# Fitting a nanobody to a Bacteroidota phasin

This site on a phasin family protein from Bacteroidota posed a mixed chemical problem. Its helices and loops placed hydrophobic side chains next to glutamates, so a binder had to cover greasy surface without leaving buried charges unpaired.

Target sequence: MSFNIDAVVSDMASAIKDVTGSHWNKVKGTADQFLQNRKESLALIAELRITGELSEEKFKSRLQDEKLIAEAQLNALAVISKAIAQKAANAAIEVLEKAAKTALGSIL

Starting nanobody: EVQLQASGGGFVQPGGSLRLSCAASGSTSSIYAMGWFRQAPGKEREFVSAITNLYLGRSYYADSVKGRFTISRDNSKNTVYLQMNSLRAEDTATYYCAPASGAGLRPIDDYWGQGTQVTVSS

Predicted starting complex, target first:
């Protein structure tokens, strides 16, 4: 019901795990570090959308920035392909996007 | 259903202080922001301040009250406070609290409670 950034970050990690499959043990440290280092930025992006301060267009633009950061960090490990790193980053950020949109749509 | 009760108004001299309270009860889980609004006789309601109930806990103020008013929240009591310092005659109004949402944190019309009167006069 309520937007909870800690629950969202946990679900983002799960999304990366699902995409990376058997490679998860090799990427987990980097994925966890991305999520911990970016938590406040991810929360701000979502909260600005929820409060209406950020338009849908600017919201998607800022989410794209976070996707590129995640993709670059996962790709730098050289244990998964660029395509898999991109897919994992996209899946993670879509969790945040959906959670923010759900919270926005549930406002009284 | 959400129920709101604004209180703490009164009579005060210019330069004085008051603290308003807005207690919320009922189904509050989908309220991500609460706002204070005021209406003086013969004028439209205007935004005063708002606070979010989110991880970062952001606060907003109308330009006319910045530096003089402080909004805060006590989640254990489902209560939002407005500390009003350095009050001026132009702050005289009925103050209302309401859930806020959407662009510009507009009040949600169906949830207006009774207001509390603030009168600043010599």
């Amino acid at each position: 019901m309520s937007f909870n950034i800690d629950a969202v970050v946990s679900d983002m990690a799960s999304a990366i795990k699902d995409v990376t499959g058997s490679h998860w043990n090799k990427v987990k440290g980097t994925a966890d570090q991305f999520l911990q280092n970016r938590k406040e930025s991810l929360a701000l992006i979502a909260e600005l959308r929820i409060t209406g301060e950020l338009s849908e267009e600017k919201f998607k633009s800022r989410l794209q920035d976070e996707k590129l950061i995640a993709e670059a960090q996962l790709n730098a490990l050289a244990v998964i392909s660029k395509a898999i790193a991109q897919k994992a980053a996209n899946a993670a950020i879509e969790v945040l996007e959906k959670a923010a949109k759900t919270a926005l749509g549930s406002i009284l | 259903e959400v129920q709101l009760q604004a209180s703490g108004g009164g009579f005060v001299q210019p330069g004085g202080s008051l603290r308003l309270s807005c207690a919320a009860s009922g189904s509050t889980s989908s309220i991500y922001a609460m706002g204070w609004f005021r209406q003086a006789p013969g004028k439209e309601r205007e935004f005063v301040s708002a606070i979010t109930n989110l991880y970062l806990g952001r606060s907003y103020y109308a330009d006319s009250v910045k530096g003089r008013f402080t909004i805060s929240r006590d989640n254990s009591k489902n209560t939002v406070y407005l500390q009003m310092n350095s009050l001026r005659a132009e702050d005289t109004a009925t103050y209302y609290c309401a859930p806020a949402s959407g662009a510009g944190l507009r009040p949600i019309d169906d949830y207006w409670g009774q207001g509390t009167q603030v009168t600043v006069s010599s």

All structures were computed, and every effect on binding was a prediction model's judgment of the interface rather than a measurement. Numbering runs sequentially along each chain, not by an antibody scheme, and residues are the nanobody's unless marked as the target's. Each trial was made on the baseline, the best design up to that point, and compared with it.

1. Y55F/A103L changed a CDR2 tyrosine that lay against target I5, K39 and A43, and a CDR3 alanine that grazed target T51 and G52. Predicted binding was much weaker. The model found no reliable pose, and the lost hydroxyl could not be separated from the added bulk.

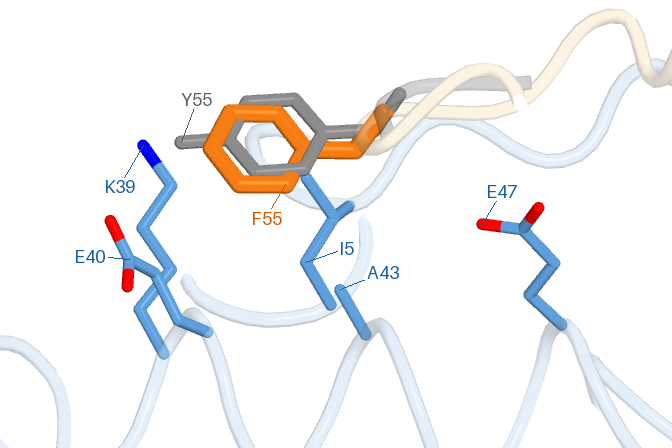
Y55F near target I5, K39 and A43, with the old side chain gray, the new one orange and target residues blue. The close-ups each come from a single predicted structure, whose polar contacts are dashed; the discussion ignores those that don't recur across predictions.

2. S29Q/Y55D replaced the same tyrosine and a CDR1 serine whose backbone hydrogen-bonded to target S2. The variant was far less likely to bind, by the model, and its placement was uncertain. Aspartate may have suited the partly hydrophobic patch poorly, though either swap could have contributed.

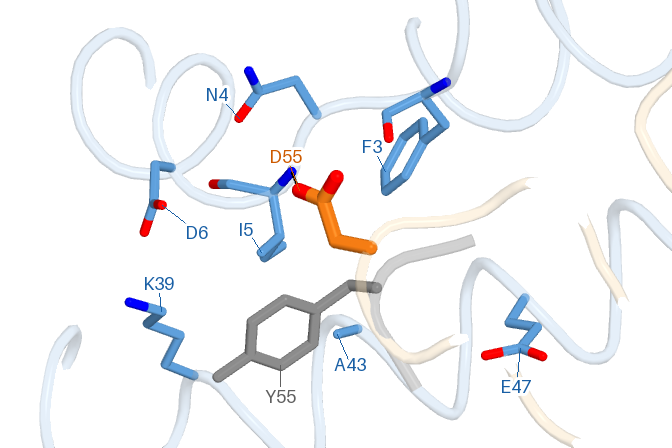
Y55D beside target I5, D6, K39 and E47.

3. L56D/R58H altered two CDR2 residues: L56 rested on target A43, L44 and E47, while R58 formed salt bridges with target E47 and E53. Predicted binding fell sharply, leaving no convincing complex. Adding an acid and removing a dependable positive charge probably made a poor match for those glutamates.

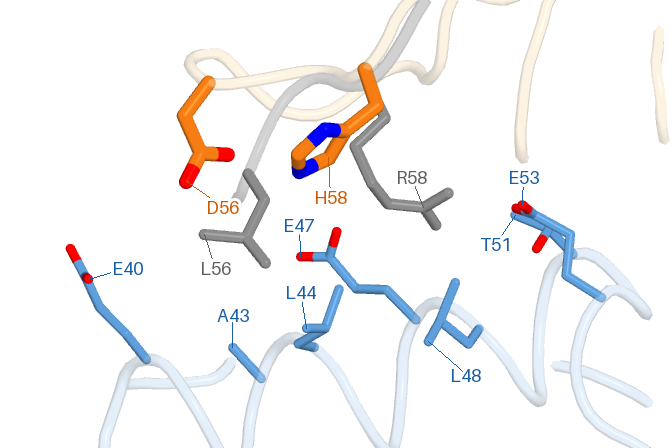
L56D/R58H laid onto the earlier design's pose, near target L44, E47 and E53.

4. T52Y enlarged a CDR2 threonine that only brushed target T51. Binding was predicted to be much weaker. There was no trustworthy pose to inspect, but the ring may have lacked room.

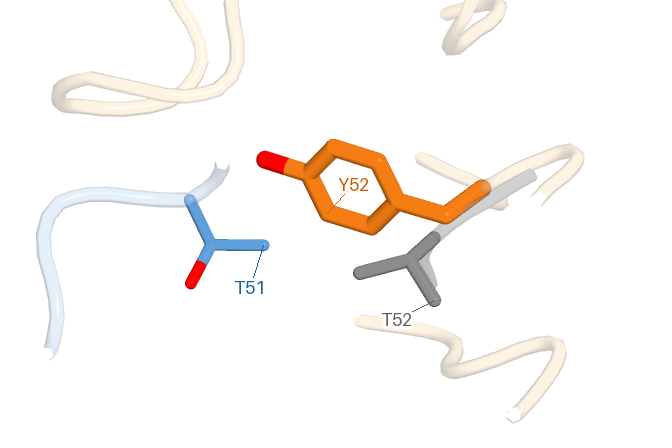
T52Y next to target T51.

5. L54I/G102A changed a CDR2 leucine touching target F3, E47 and I50, and a CDR3 glycine skimming target T51 and G52. The model judged binding far less likely and could not settle the nanobody in place. Either the shifted branch or the added methyl might have disturbed a close fit.

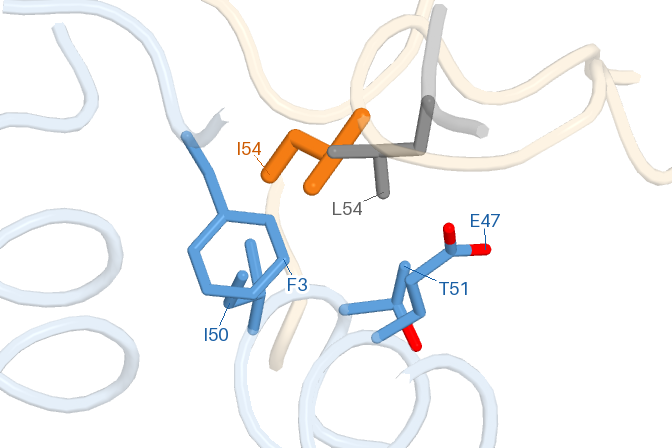
L54I laid onto the earlier design's pose, near target F3, E47 and I50.

6. T52H/Y55E put histidine at the marginal contact with target T51, and glutamate where tyrosine had covered target I5, K39 and A43. Predicted binding weakened greatly, with no dependable pose. Crowding at 52 and extra negative charge near target E47 were both plausible causes.

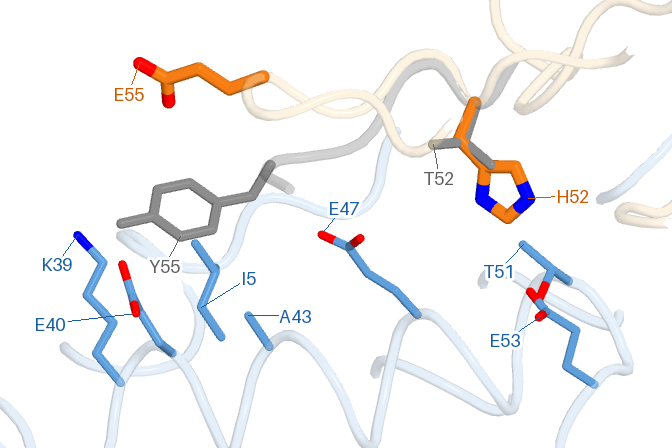
T52H/Y55E laid onto the earlier design's pose, near target I5, K39, E47 and T51.

7. S101Q lengthened a CDR3 serine that leaned on target I107. Predicted binding was stronger, and the swap entered the baseline. Glutamine still met target I107, while L54 lost its contact with target F3. The longer polar side chain may have offered useful reach, but these contacts alone did not explain the gain.

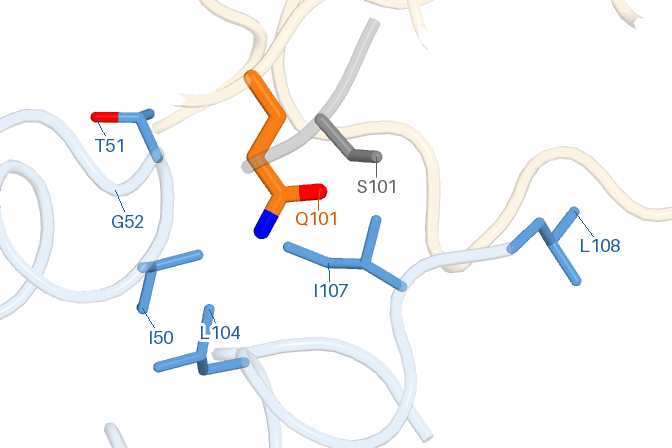
S101Q among target I50, T51 and I107.

8. A33L/D109Y changed a residue each in CDR1 and CDR3, neither in steady contact with the target. By the model this design was more likely to bind, so both swaps were carried forward. L33 reached target T51, whereas Y109 made no lasting contact. S30 gained a hydrogen bond to target S106, and Y32 and L54 both met target F3, although L105 left target E53 and Y111 left target L108. Leucine may have filled a gap, but an indirect effect of Y109 remained possible.

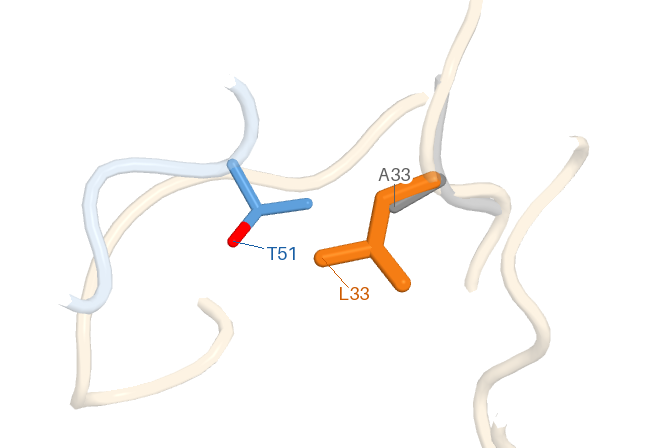
A33L next to target T51.

9. I108A shortened a CDR3 isoleucine that by then only grazed target I107. The result was weaker predicted binding. Alanine had no steady target contact, and Q101 no longer rested against target T51, suggesting that isoleucine had helped support the loop.

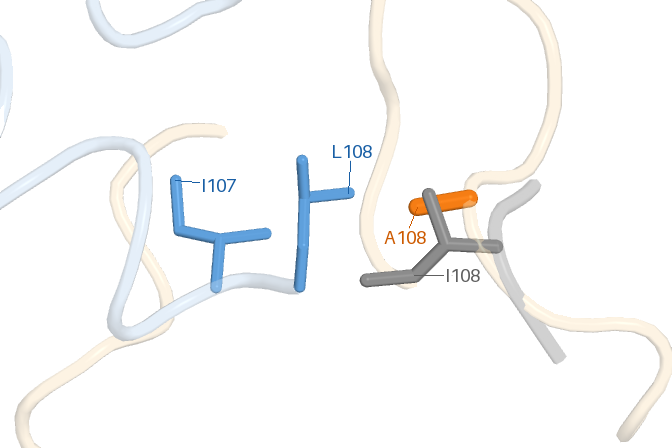
I108A near target I107 and L108.

10. L54I, this time alone, moved the branch point of the leucine lying on target F3 and E47. Predicted binding was far weaker. Isoleucine kept target E47 but lost target F3, Y32 lost its packing against target S2 and F3, and Q101 lost its hydrogen bond to the backbone of target T51. Shape apparently mattered here, beyond simple hydrophobicity.

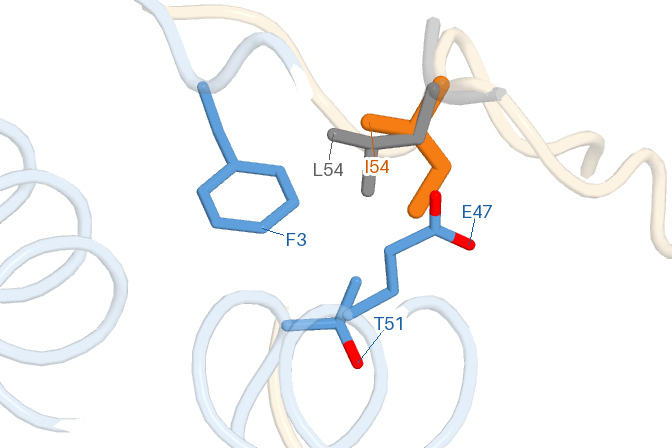
L54I with target F3, E47 and T51.

11. Y55K/G102H replaced the tyrosine over target I5, K39 and A43, and a glycine that now shared a backbone-to-backbone hydrogen bond with target T51. Binding became much less likely in the model, which gave no credible pose. Losing the aromatic surface or crowding the close backbone approach could each have been responsible.

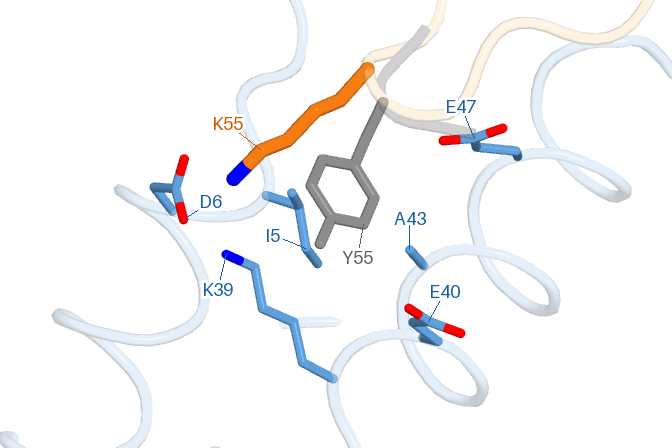
Y55K laid onto the earlier design's pose, near target I5, K39 and A43.

12. L56P replaced the leucine that covered target A43, L44 and E47 and hydrogen-bonded to that glutamate through its backbone. Predicted binding dropped steeply, and no clear arrangement emerged. Proline has no amide hydrogen to donate, so it probably broke that bond and may also have bent CDR2.

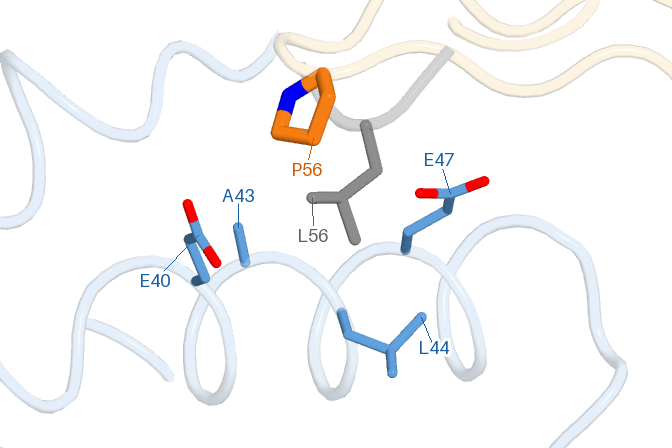
L56P beside target A43, L44 and E47.

13. S30M exchanged the CDR1 serine hydrogen-bonded to target S106 for methionine. Predicted binding was about the same, and the baseline kept serine. Methionine lay against target M1, S2 and S106, so new packing may have offset the lost bond.

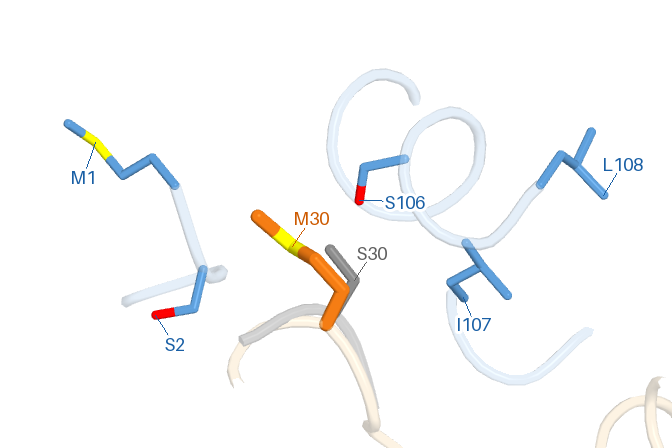
S30M near target M1, S2 and S106.

14. Y55Q put a neutral amide in place of the ring touching target I5, K39 and A43. The model rated the variant less likely to bind. Q55 kept its contact with target I5 and its backbone bond to target E47, and added hydrogen bonds to target D6 and the backbone of target I5. However, it lost target K39 and A43, Y32 lost target F3, and Y60 lost its packing against target E53. The new bonds seemingly could not replace the ring's broad coverage.

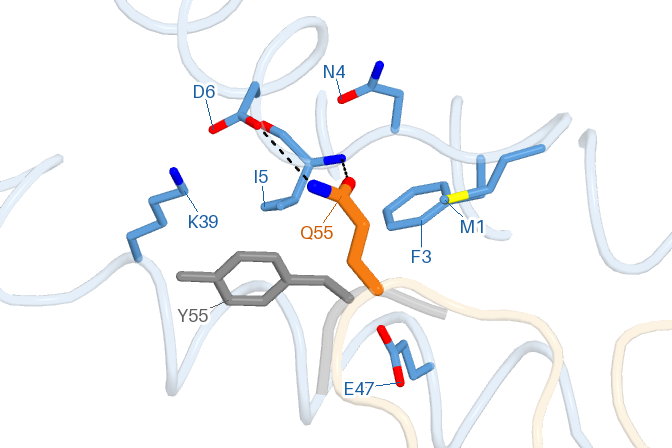
Y55Q among target I5, D6, K39 and E47.

15. A103H enlarged the alanine lightly touching target G52 and E53. Predicted binding weakened. Histidine settled against target E53 and I108 against target I107, but Q101 lost its hydrogen bond to the backbone of target T51. The bulk may have nudged CDR3 out of position.

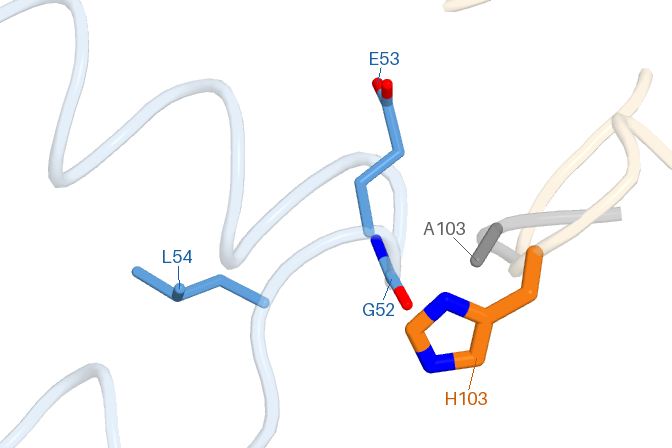
A103H beside target G52 and E53.

16. T52S/Q101S trimmed a threonine with no steady target contact and reverted the glutamine, which now touched target T51 and I107 and hydrogen-bonded to the backbones of target I50 and T51. The pair gave weaker predicted binding. S52 grazed target E47, and S101 kept only the bond to target T51. Although I108 gained packing against target I107, L33 lost target T51 and R58 lost its salt bridge to target E47. This fitted the preference for glutamine in trial 7, but T52S may have contributed.

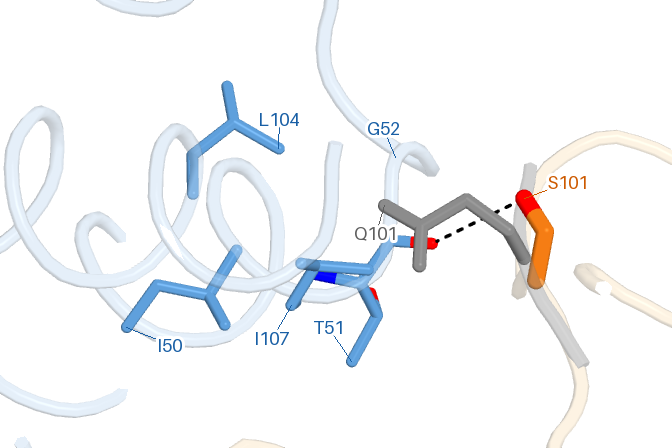
Q101S with target I50, T51 and I107.

17. L56Y placed an aromatic ring where leucine had rested on target A43, L44 and E47. By the model, binding was far less likely. Tyrosine retained target L44 and E47, including the backbone hydrogen bond, but traded target A43 for target E40. Leucine probably fitted the helix better, though this small shift hardly explained so large a loss.

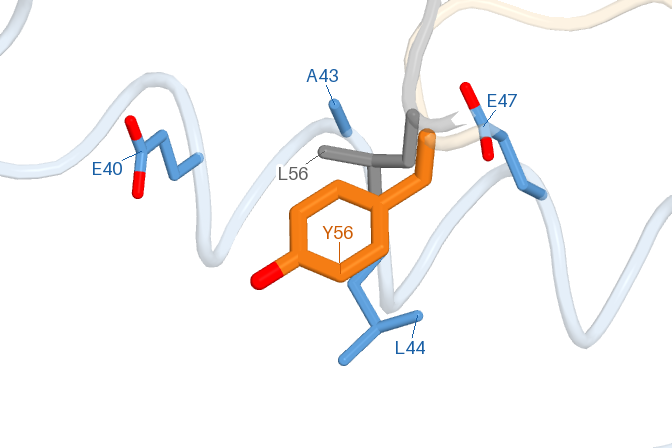
L56Y near target E40, A43, L44 and E47.

The best design overall came from trial 8 and carried A33L/S101Q/D109Y. Its predicted binding was much stronger than that of the starting nanobody, and its interface was modelled with confidence.

Final nanobody: EVQLQASGGGFVQPGGSLRLSCAASGSTSSIYLMGWFRQAPGKEREFVSAITNLYLGRSYYADSVKGRFTISRDNSKNTVYLQMNSLRAEDTATYYCAPAQGAGLRPIYDYWGQGTQVTVSS

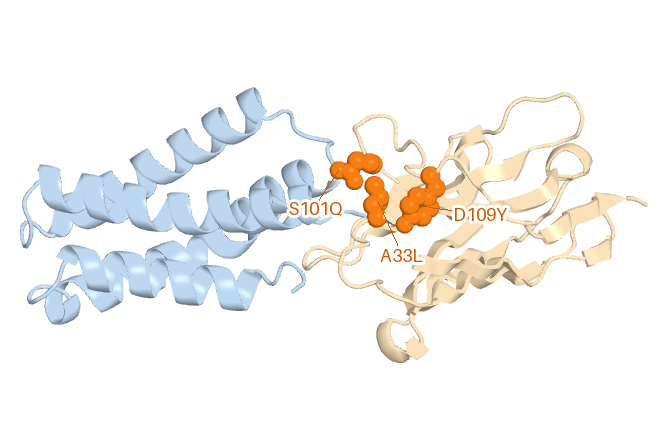
The final complex, with the target pale blue, the nanobody pale orange and side chains that differ from the start as orange spheres.

The predictions favored a closely fitted CDR2: leucine at 54 against target F3, tyrosine at 55 across target I5, K39 and A43, and leucine at 56 on target A43 and L44. The target's acids had polar partners, with the backbone at 55 and 56 bonding to target E47, R58 bridging target E47 and E53, and Y60 bonding to target E53.

In CDR1, the aromatic Y32 spanned target F3, I50 and I107, while position 30 accepted serine or methionine. Around target T51, the favored design used glutamine at 101 and glycine at 102 to engage the backbone, with packing from L33, which was tested only alongside Y109. The predictions argued against isoleucine at 54, glutamine at 55, proline or tyrosine at 56, bulky residues at 52 or 103, and shortening I108. Charged residues at 55 and aspartate at 56 were also disfavored, though only in paired swaps.